The binder covered a surface of a bacterial thioredoxin-dependent peroxiredoxin made up of the start of a helix, the loop leading into it, and neighboring strands and loops rich in lysine, methionine and tyrosine. All structures and binding effects described here were predicted by computation, and none was measured experimentally.

Target sequence: MITTGQKMNTDFELKIVQNGEEKTVNFADLLTRPTIVSVYMKNNTGSCDKQNISLAAEQEAFENKGVNLVTLSKDTCGSHKKYAEKHGISYILASDPDLHFSRATDSIVEKKMYGKTYDGPARAAFYIDTDGKILGVIEKVDPKNHAQELLGLIG

Starting design, a 65-residue helical minibinder: SSEEELEEEIMRRLQAAKNMDQLYAAVRQIMQQNPNLSPALLQTLFDVMDDVEFEFEEQQEQQQQ

Predicted complex (target, then binder):
Amino acid sequence: MITTGQKMNTDFELKIVQNGEEKTVNFADLLTRPTIVSVYMKNNTGSCDKQNISLAAEQEAFENKGVNLVTLSKDTCGSHKKYAEKHGISYILASDPDLHFSRATDSIVEKKMYGKTYDGPARAAFYIDTDGKILGVIEKVDPKNHAQELLGLIG
Amino acid sequence: SSEEELEEEIMRRLQAAKNMDQLYAAVRQIMQQNPNLSPALLQTLFDVMDDVEFEFEEQQEQQQQ
């Protein structure tokens, strides 16, 4: 996993949902301010919902600190639109089915099911400067307290 | 669509599991009943399983404290 002080590759495309609209953007263009990217597994699942609901409840606090907020999963933009409406989310929801972000942050992990292995994204969060420099990492997200752990990281 | 309906069924069945044994049994049954799951549905299956396992681990940690 990428660590504080390293620069990530920022030159890749993502589809995002912002203000109810789908857009294709280069990830570097999202870094208009220091940015949180919070990675989760799937919309409408128990711990992933807690993770996003925690952030949604504190959206104004991140704005007051001048920090952009992005959550990212493999879900489609169609799923993200419904999810944002359901939970009152006004921050960006990114769709990354090809794991471009997780690869750029070295946060793809091996997982086991049925005695088989597959690679998937780590449940983690990253605090990223405008040039892609990593300012902080939450290597193990605590879903219920996620906004608080991130606000503490930002300072 | 039938793929959207199967996705919803996967979500419902895995999240109904009360423990790891029930979770793995549900996963096994879905794979046996659907031997040709699309890559997207298989990825959904894995992602939901991962989240449910995470919840069970959190519940066990809280009960031990």

Design 1 combined F46->Q, D51->H and Q62->E in binder helix 3. F46 had rested against target Y118 and made a backbone hydrogen bond to it, while Q62 had only grazed target K144. D51 had hydrogen-bonded to target T45 and the backbone of G46, S47 and C48, and had formed a salt bridge with target R123. This binder was predicted to bind far more weakly than the starting design. It could not be placed reliably on the target. Loss of the D51 network was a plausible cause, although the edits were not separated.

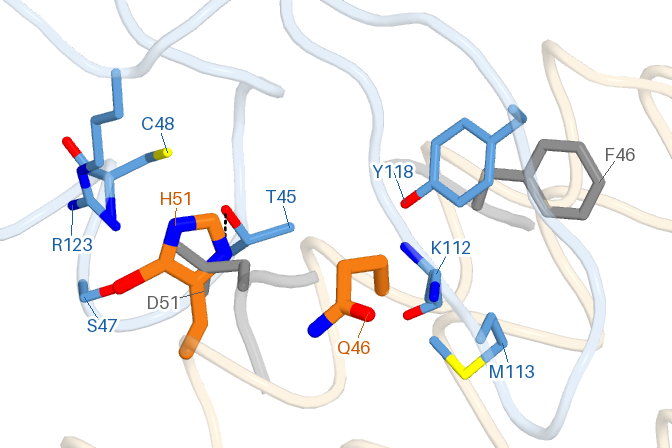
Binder edits D51->H and F46->Q near target T45, C48, Y118 and R123, with old side chains in gray, new ones in orange and target residues in blue. Only one of the repeated predictions is pictured each time, with dashes for its possible hydrogen bonds; the description keeps to bonds found in a majority of the models.

Design 2 combined Q15->H, F54->V and E55->D. On the target, Q15 of binder helix 1 had touched T45 and hydrogen-bonded to the N44 backbone. In binder helix 3, F54 had lain against target S47, R123 and P143, and E55 had paired with target K50. Modelled binding moved sharply downward from the start. No dependable complex emerged, so the loss could not be apportioned between the missing ring and the altered polar groups.

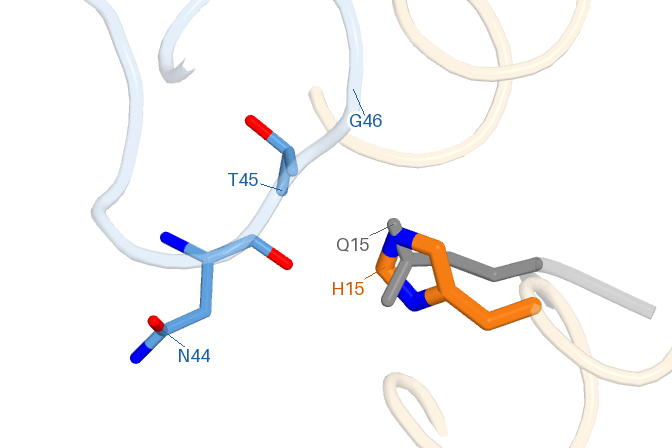
Binder edit Q15->H beside target N44, T45 and G46.

Design 3 carried V48->Y, at a helix 3 valine that had touched target T45. The predicted effect on binding was strongly negative. The binder's position became uncertain, possibly because a tyrosine ring could not fit the space that valine had occupied.

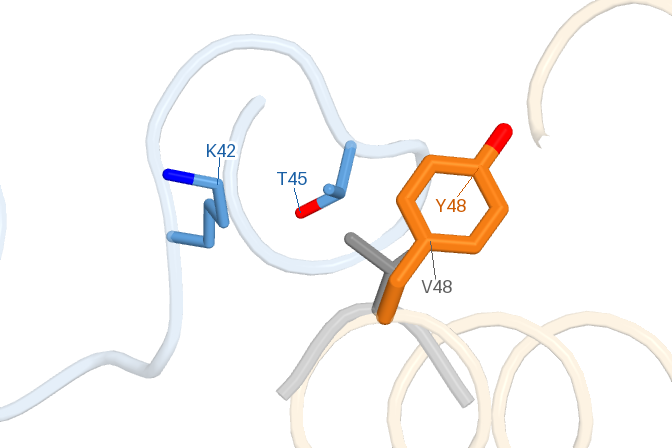
Binder edit V48->Y beside target K42 and T45.

Design 4 carried D51->Q, replacing the aspartate that had engaged target T45 through C48 and R123. The model indicated greatly impaired binding. Q51 touched target M41 and C48 and hydrogen-bonded to R123, but lacked the salt bridge and backbone hydrogen bonds. Binder E55 took up bonds to the backbone of target G46 and S47, while binder R28 and M31 lost contact with target Y114. Backbone NH groups at the start of a helix favor a negative charge, as does arginine, so a longer, neutral amide was probably a poor substitute.

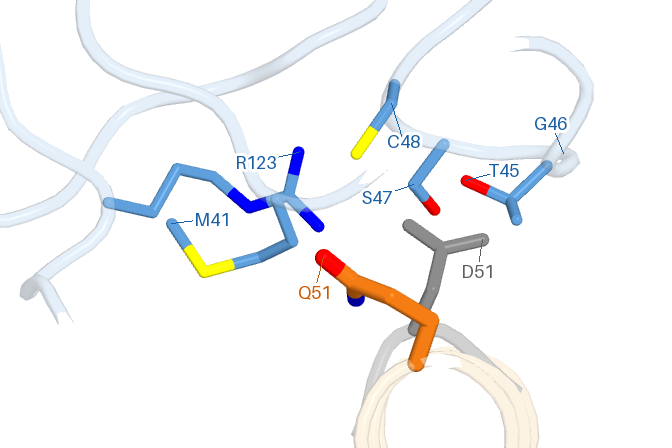
Binder edit D51->Q among target M41, T45, G46, S47, C48 and R123.

Design 5 carried E58->H, at a helix 3 glutamate that had sat near the like charge of target D142. This binder was expected to bind about as strongly as the start. H58 only brushed target V141, D142 and P143, so any relief of repulsion apparently brought little benefit.

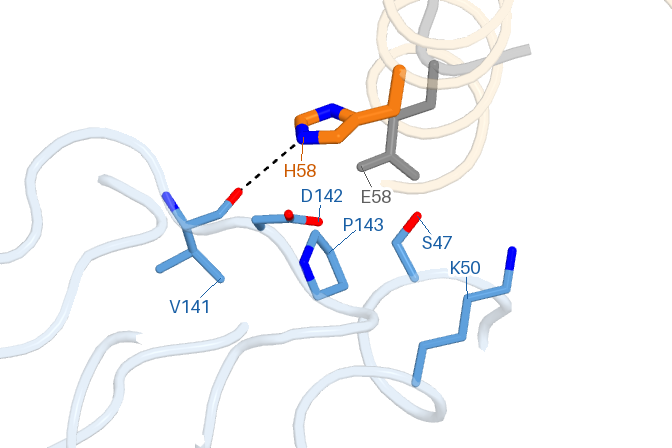
Binder edit E58->H near target V141, D142 and P143.

Design 6 carried R28->K in helix 2, where the arginine had leaned on target Y114. Computed binding moved neither clearly up nor down. K28 kept that contact, probably because lysine also offers the ring a long aliphatic stem. Elsewhere, binder M31 lost target Y114 and binder F54 reached target K140.

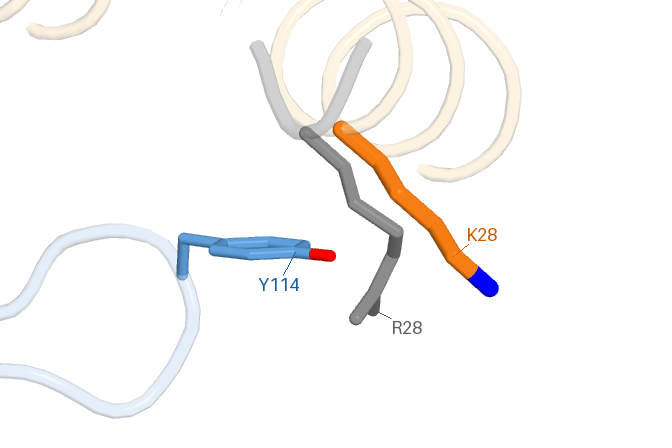
Binder edit R28->K beside target Y114.

Design 7 combined M31->I, F46->N and F54->S. M31 in helix 2 had touched target Y114, F46 had engaged target Y118, and F54 had covered target S47, R123 and P143. The predicted effect on binding was negative. I31 still met target Y114, and N46 touched target M113 and hydrogen-bonded to Y118, but S54 made no lasting contact. Binder Q15 and V48 also lost target T45. Removal of the F54 ring may have contributed, though it was not isolated here.

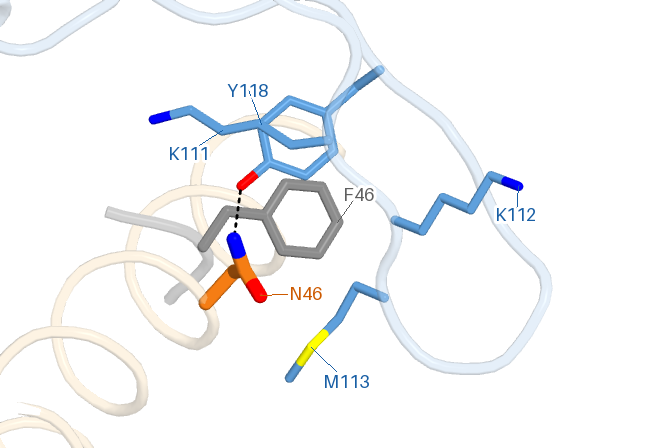
Binder edit F46->N near target K111, K112, M113 and Y118.

Design 8 carried M49->A, at a helix 3 methionine that had lain against target M113. The model reported essentially unaltered binding. A49 still touched target M113, as binder Y24 now did too, suggesting that the long side chain was dispensable.

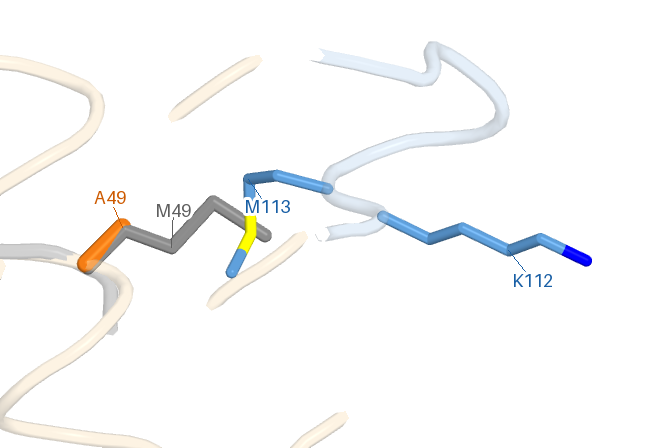
Binder edit M49->A beside target K112 and M113.

Design 9 carried T44->W, at a helix 3 threonine that had made only glancing contact with target K42. This binder was predicted to bind much more weakly than the start. No trustworthy arrangement of the two chains was found, and crowding by the bulky indole remained only a possible explanation.

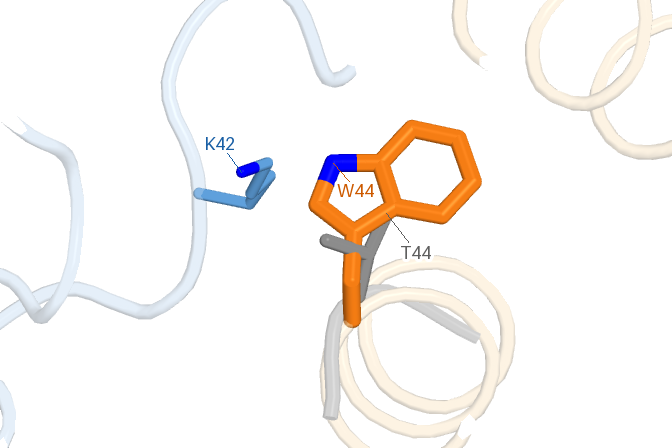
Binder edit T44->W beside target K42.

Design 10 carried D51->E, lengthening the acid that had linked target T45, the G46 to C48 backbone and R123. Per the model, binding moved downward. E51 kept the salt bridge and still touched target T45, but lost the hydrogen bonds. Binder E55 left target K50 for the backbone of G46 and S47. Charge alone thus seemed insufficient, with the extra methylene probably putting the carboxylate out of register.

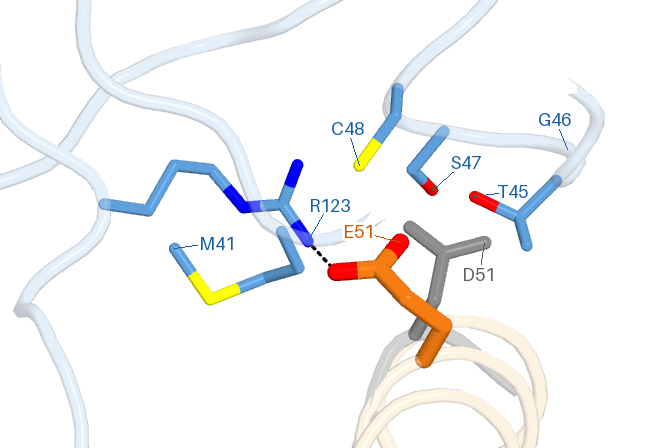
Binder edit D51->E among target T45, G46, S47, C48 and R123.

Design 11 carried D50->Y, at a helix 3 aspartate that had formed a salt bridge with target K111. The computed effect on binding was negative. Y50 spread over target M41, K111 and M113, and binder M31 lost target Y114. The broader contact apparently did not repay the lost charge pair.

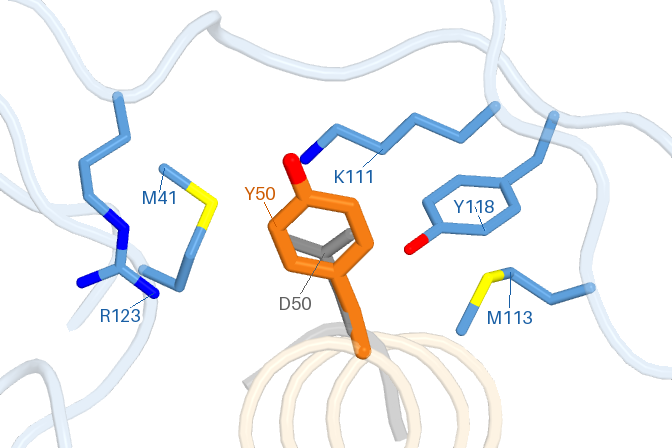
Binder edit D50->Y near target M41, K111 and M113.

Design 12 combined E7->W in helix 1 with D51->Y and E55->K. These acids had formed salt bridges with target K42, R123 and K50, respectively. The model returned severely impaired binding. The complex was too uncertain to assign contacts, but removing these acids and adding a lysine plausibly made a poor match for a basic surface.

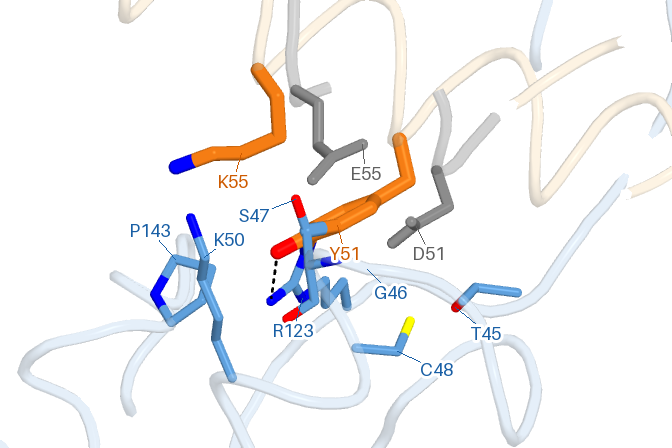
Binder edits D51->Y and E55->K near target T45, S47, C48, K50 and R123.

Design 13 carried D47->A, at a helix 3 aspartate that had formed a salt bridge with target K74. This binder was predicted to bind more strongly than the start and became the best design so far, with A47 carried forward. A47 touched target K42. Binder Y24 gained contact with target M113, binder M31 reached target K116, and binder R28 hydrogen-bonded to target Y114, although F46 lost its backbone bond to target Y118. A small, helix-favoring alanine may have let the binder settle better while avoiding the cost of stripping water from a carboxylate.

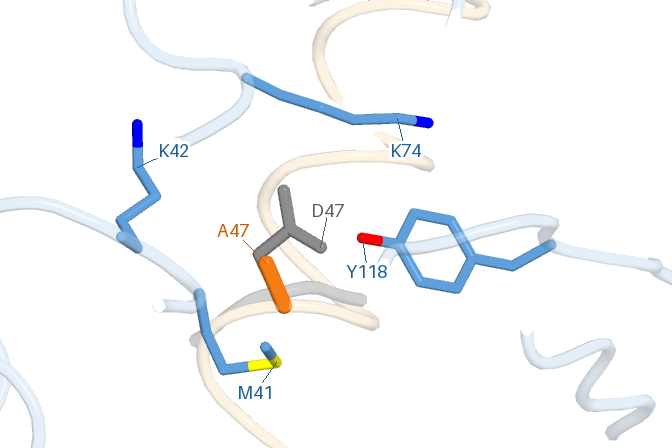
Binder edit D47->A among target M41, K42, K74 and Y118.

Design 14 added M49->F, where methionine had contacted target M113. Relative to the best design so far, modelled binding stayed about level. F49 met the same residue, and binder F46 gained target K112. Together with the alanine variant, this suggested that size mattered little at binder position 49.

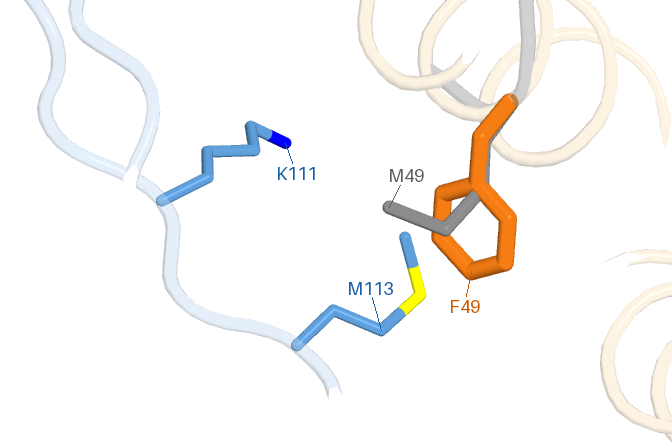
Binder edit M49->F beside target K111 and M113.

Design 15 combined F46->S, D51->Q and F54->M. F46 had nestled among target M113, K116 and Y118, D51 had held target T45 through C48 and R123, and F54 had met target S47, R123 and P143. The expected effect on binding was strongly negative. No reliable placement was obtained. D51->Q alone had caused a large predicted loss in the starting design and may have sufficed here.

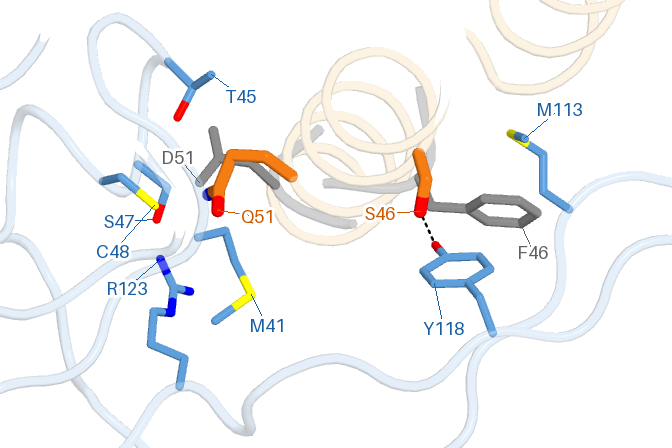
Binder edits D51->Q and F46->S near target T45, C48, M113, Y118 and R123.

Design 16 carried E55->D. In the best design so far, E55 had touched target G46 and hydrogen-bonded to the S47 backbone. The model showed binding to be about unchanged. D55 hydrogen-bonded to target S47, so either acid seemed able to reach a polar partner.

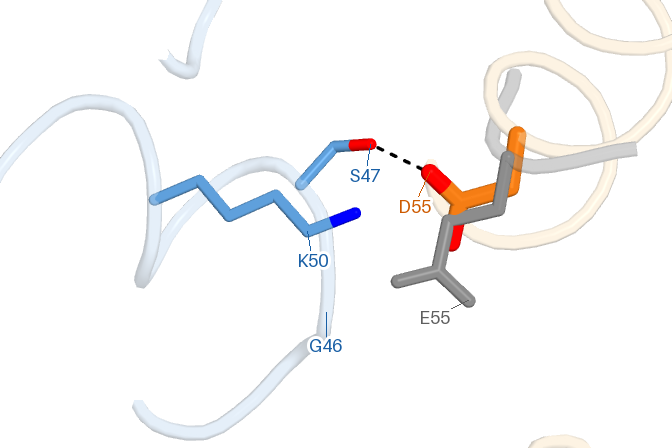
Binder edit E55->D beside target G46, S47 and K50.

Design 17 combined Q33->E, Q43->S and E58->I. Q33 in helix 2 had lacked a persistent target contact, Q43 in helix 3 had touched target K74 and Y118, and E58 had lain near target D142. This binder was predicted to bind more strongly than the best design so far and replaced it, with all three edits carried forward. E33 still had no regular partner, S43 hydrogen-bonded to target K74, and I58 rested on target P143. Binder E55 also gained a hydrogen bond to target S47. Both the new polar bonds and the exchange of a repulsive charge for nonpolar contact could have helped, but no edit could be credited alone.

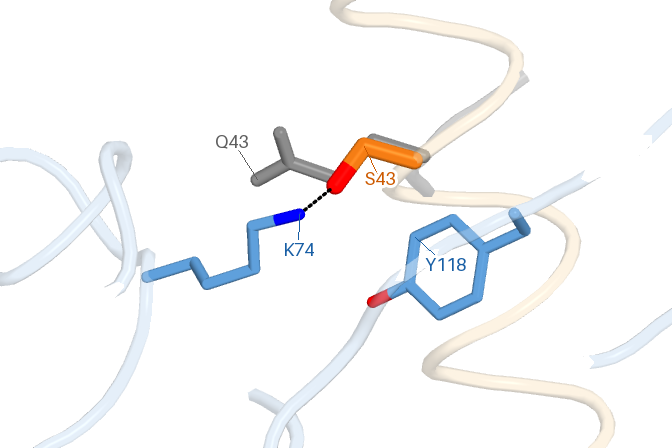
Binder edit Q43->S beside target K74 and Y118.

Design 18 carried F54->L, replacing the ring that had lain against target S47, R123 and P143. Computed binding fell relative to the best design so far. L54 touched the same residues, but the binder lost other contacts, including the Y24 backbone bond to target Y114 and an E53 salt bridge to target K111, while P35 gained a backbone bond to target K116. Leucine probably filled the site less fully than the broad, flat ring.

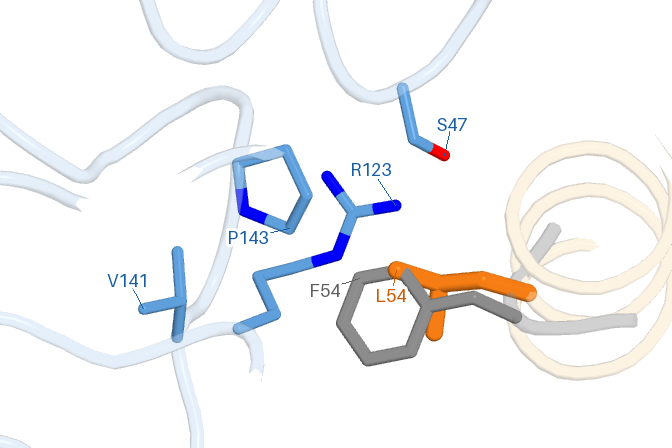
Binder edit F54->L among target S47, R123, V141 and P143.

Design 19 carried R28->K in a setting where the arginine both touched and hydrogen-bonded to target Y114. The predicted effect on binding was roughly neutral, and the edit was not kept. K28 retained the contact without the hydrogen bond, implying that this bond contributed little.

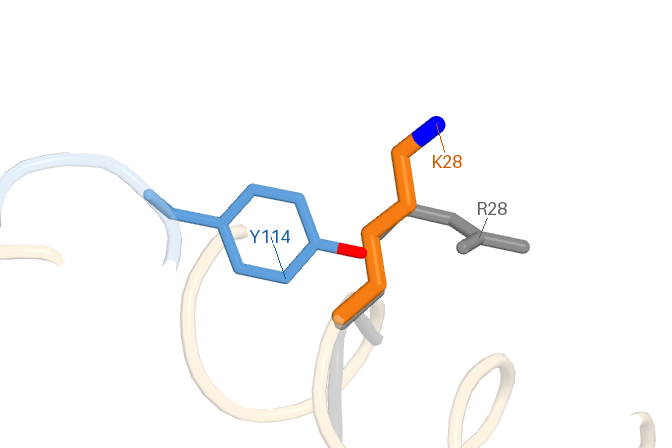
Binder edit R28->K next to target Y114.

The best design overall was design 17, which carried Q33->E, Q43->S, D47->A and E58->I. It had a confidently modelled interface and was predicted to bind far better than the start.

Final sequence: SSEEELEEEIMRRLQAAKNMDQLYAAVRQIMQENPNLSPALLSTLFAVMDDVEFEFEIQQEQQQQ

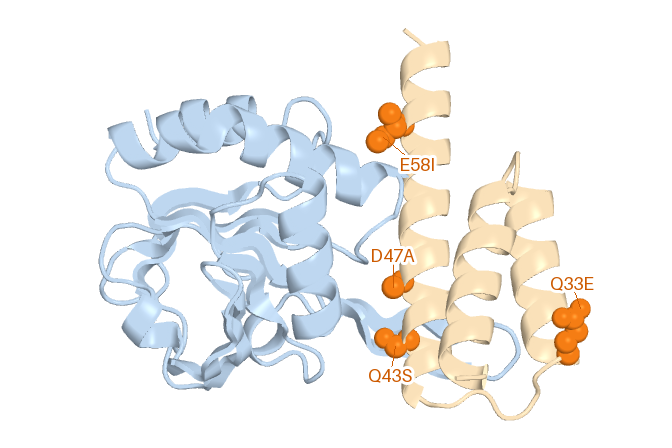
The whole final complex, with the target in pale blue, the binder in pale orange and side chains that differ from the start as orange spheres.

Taken together, the predictions favored an interface carried by binder helix 3, with aspartate at position 51 joining target T45, the G46 to C48 backbone and R123. Around it, they preferred phenylalanine at 54 against target R123 and P143, an acid at 50 facing target K111, and alanine over aspartate at 47. Serine at 43 and isoleucine at 58 were favored as a set with glutamate at 33. Helices 1 and 2 supplied flanking contacts around target K42 and Y114, respectively. The model tolerated arginine or lysine at binder position 28, small or large nonpolar residues at 49, and either acid at 55. It disfavored bulky aromatics at 44 and 48, tyrosine at 50, a smaller side chain at 54, and every replacement tried for D51, even glutamate.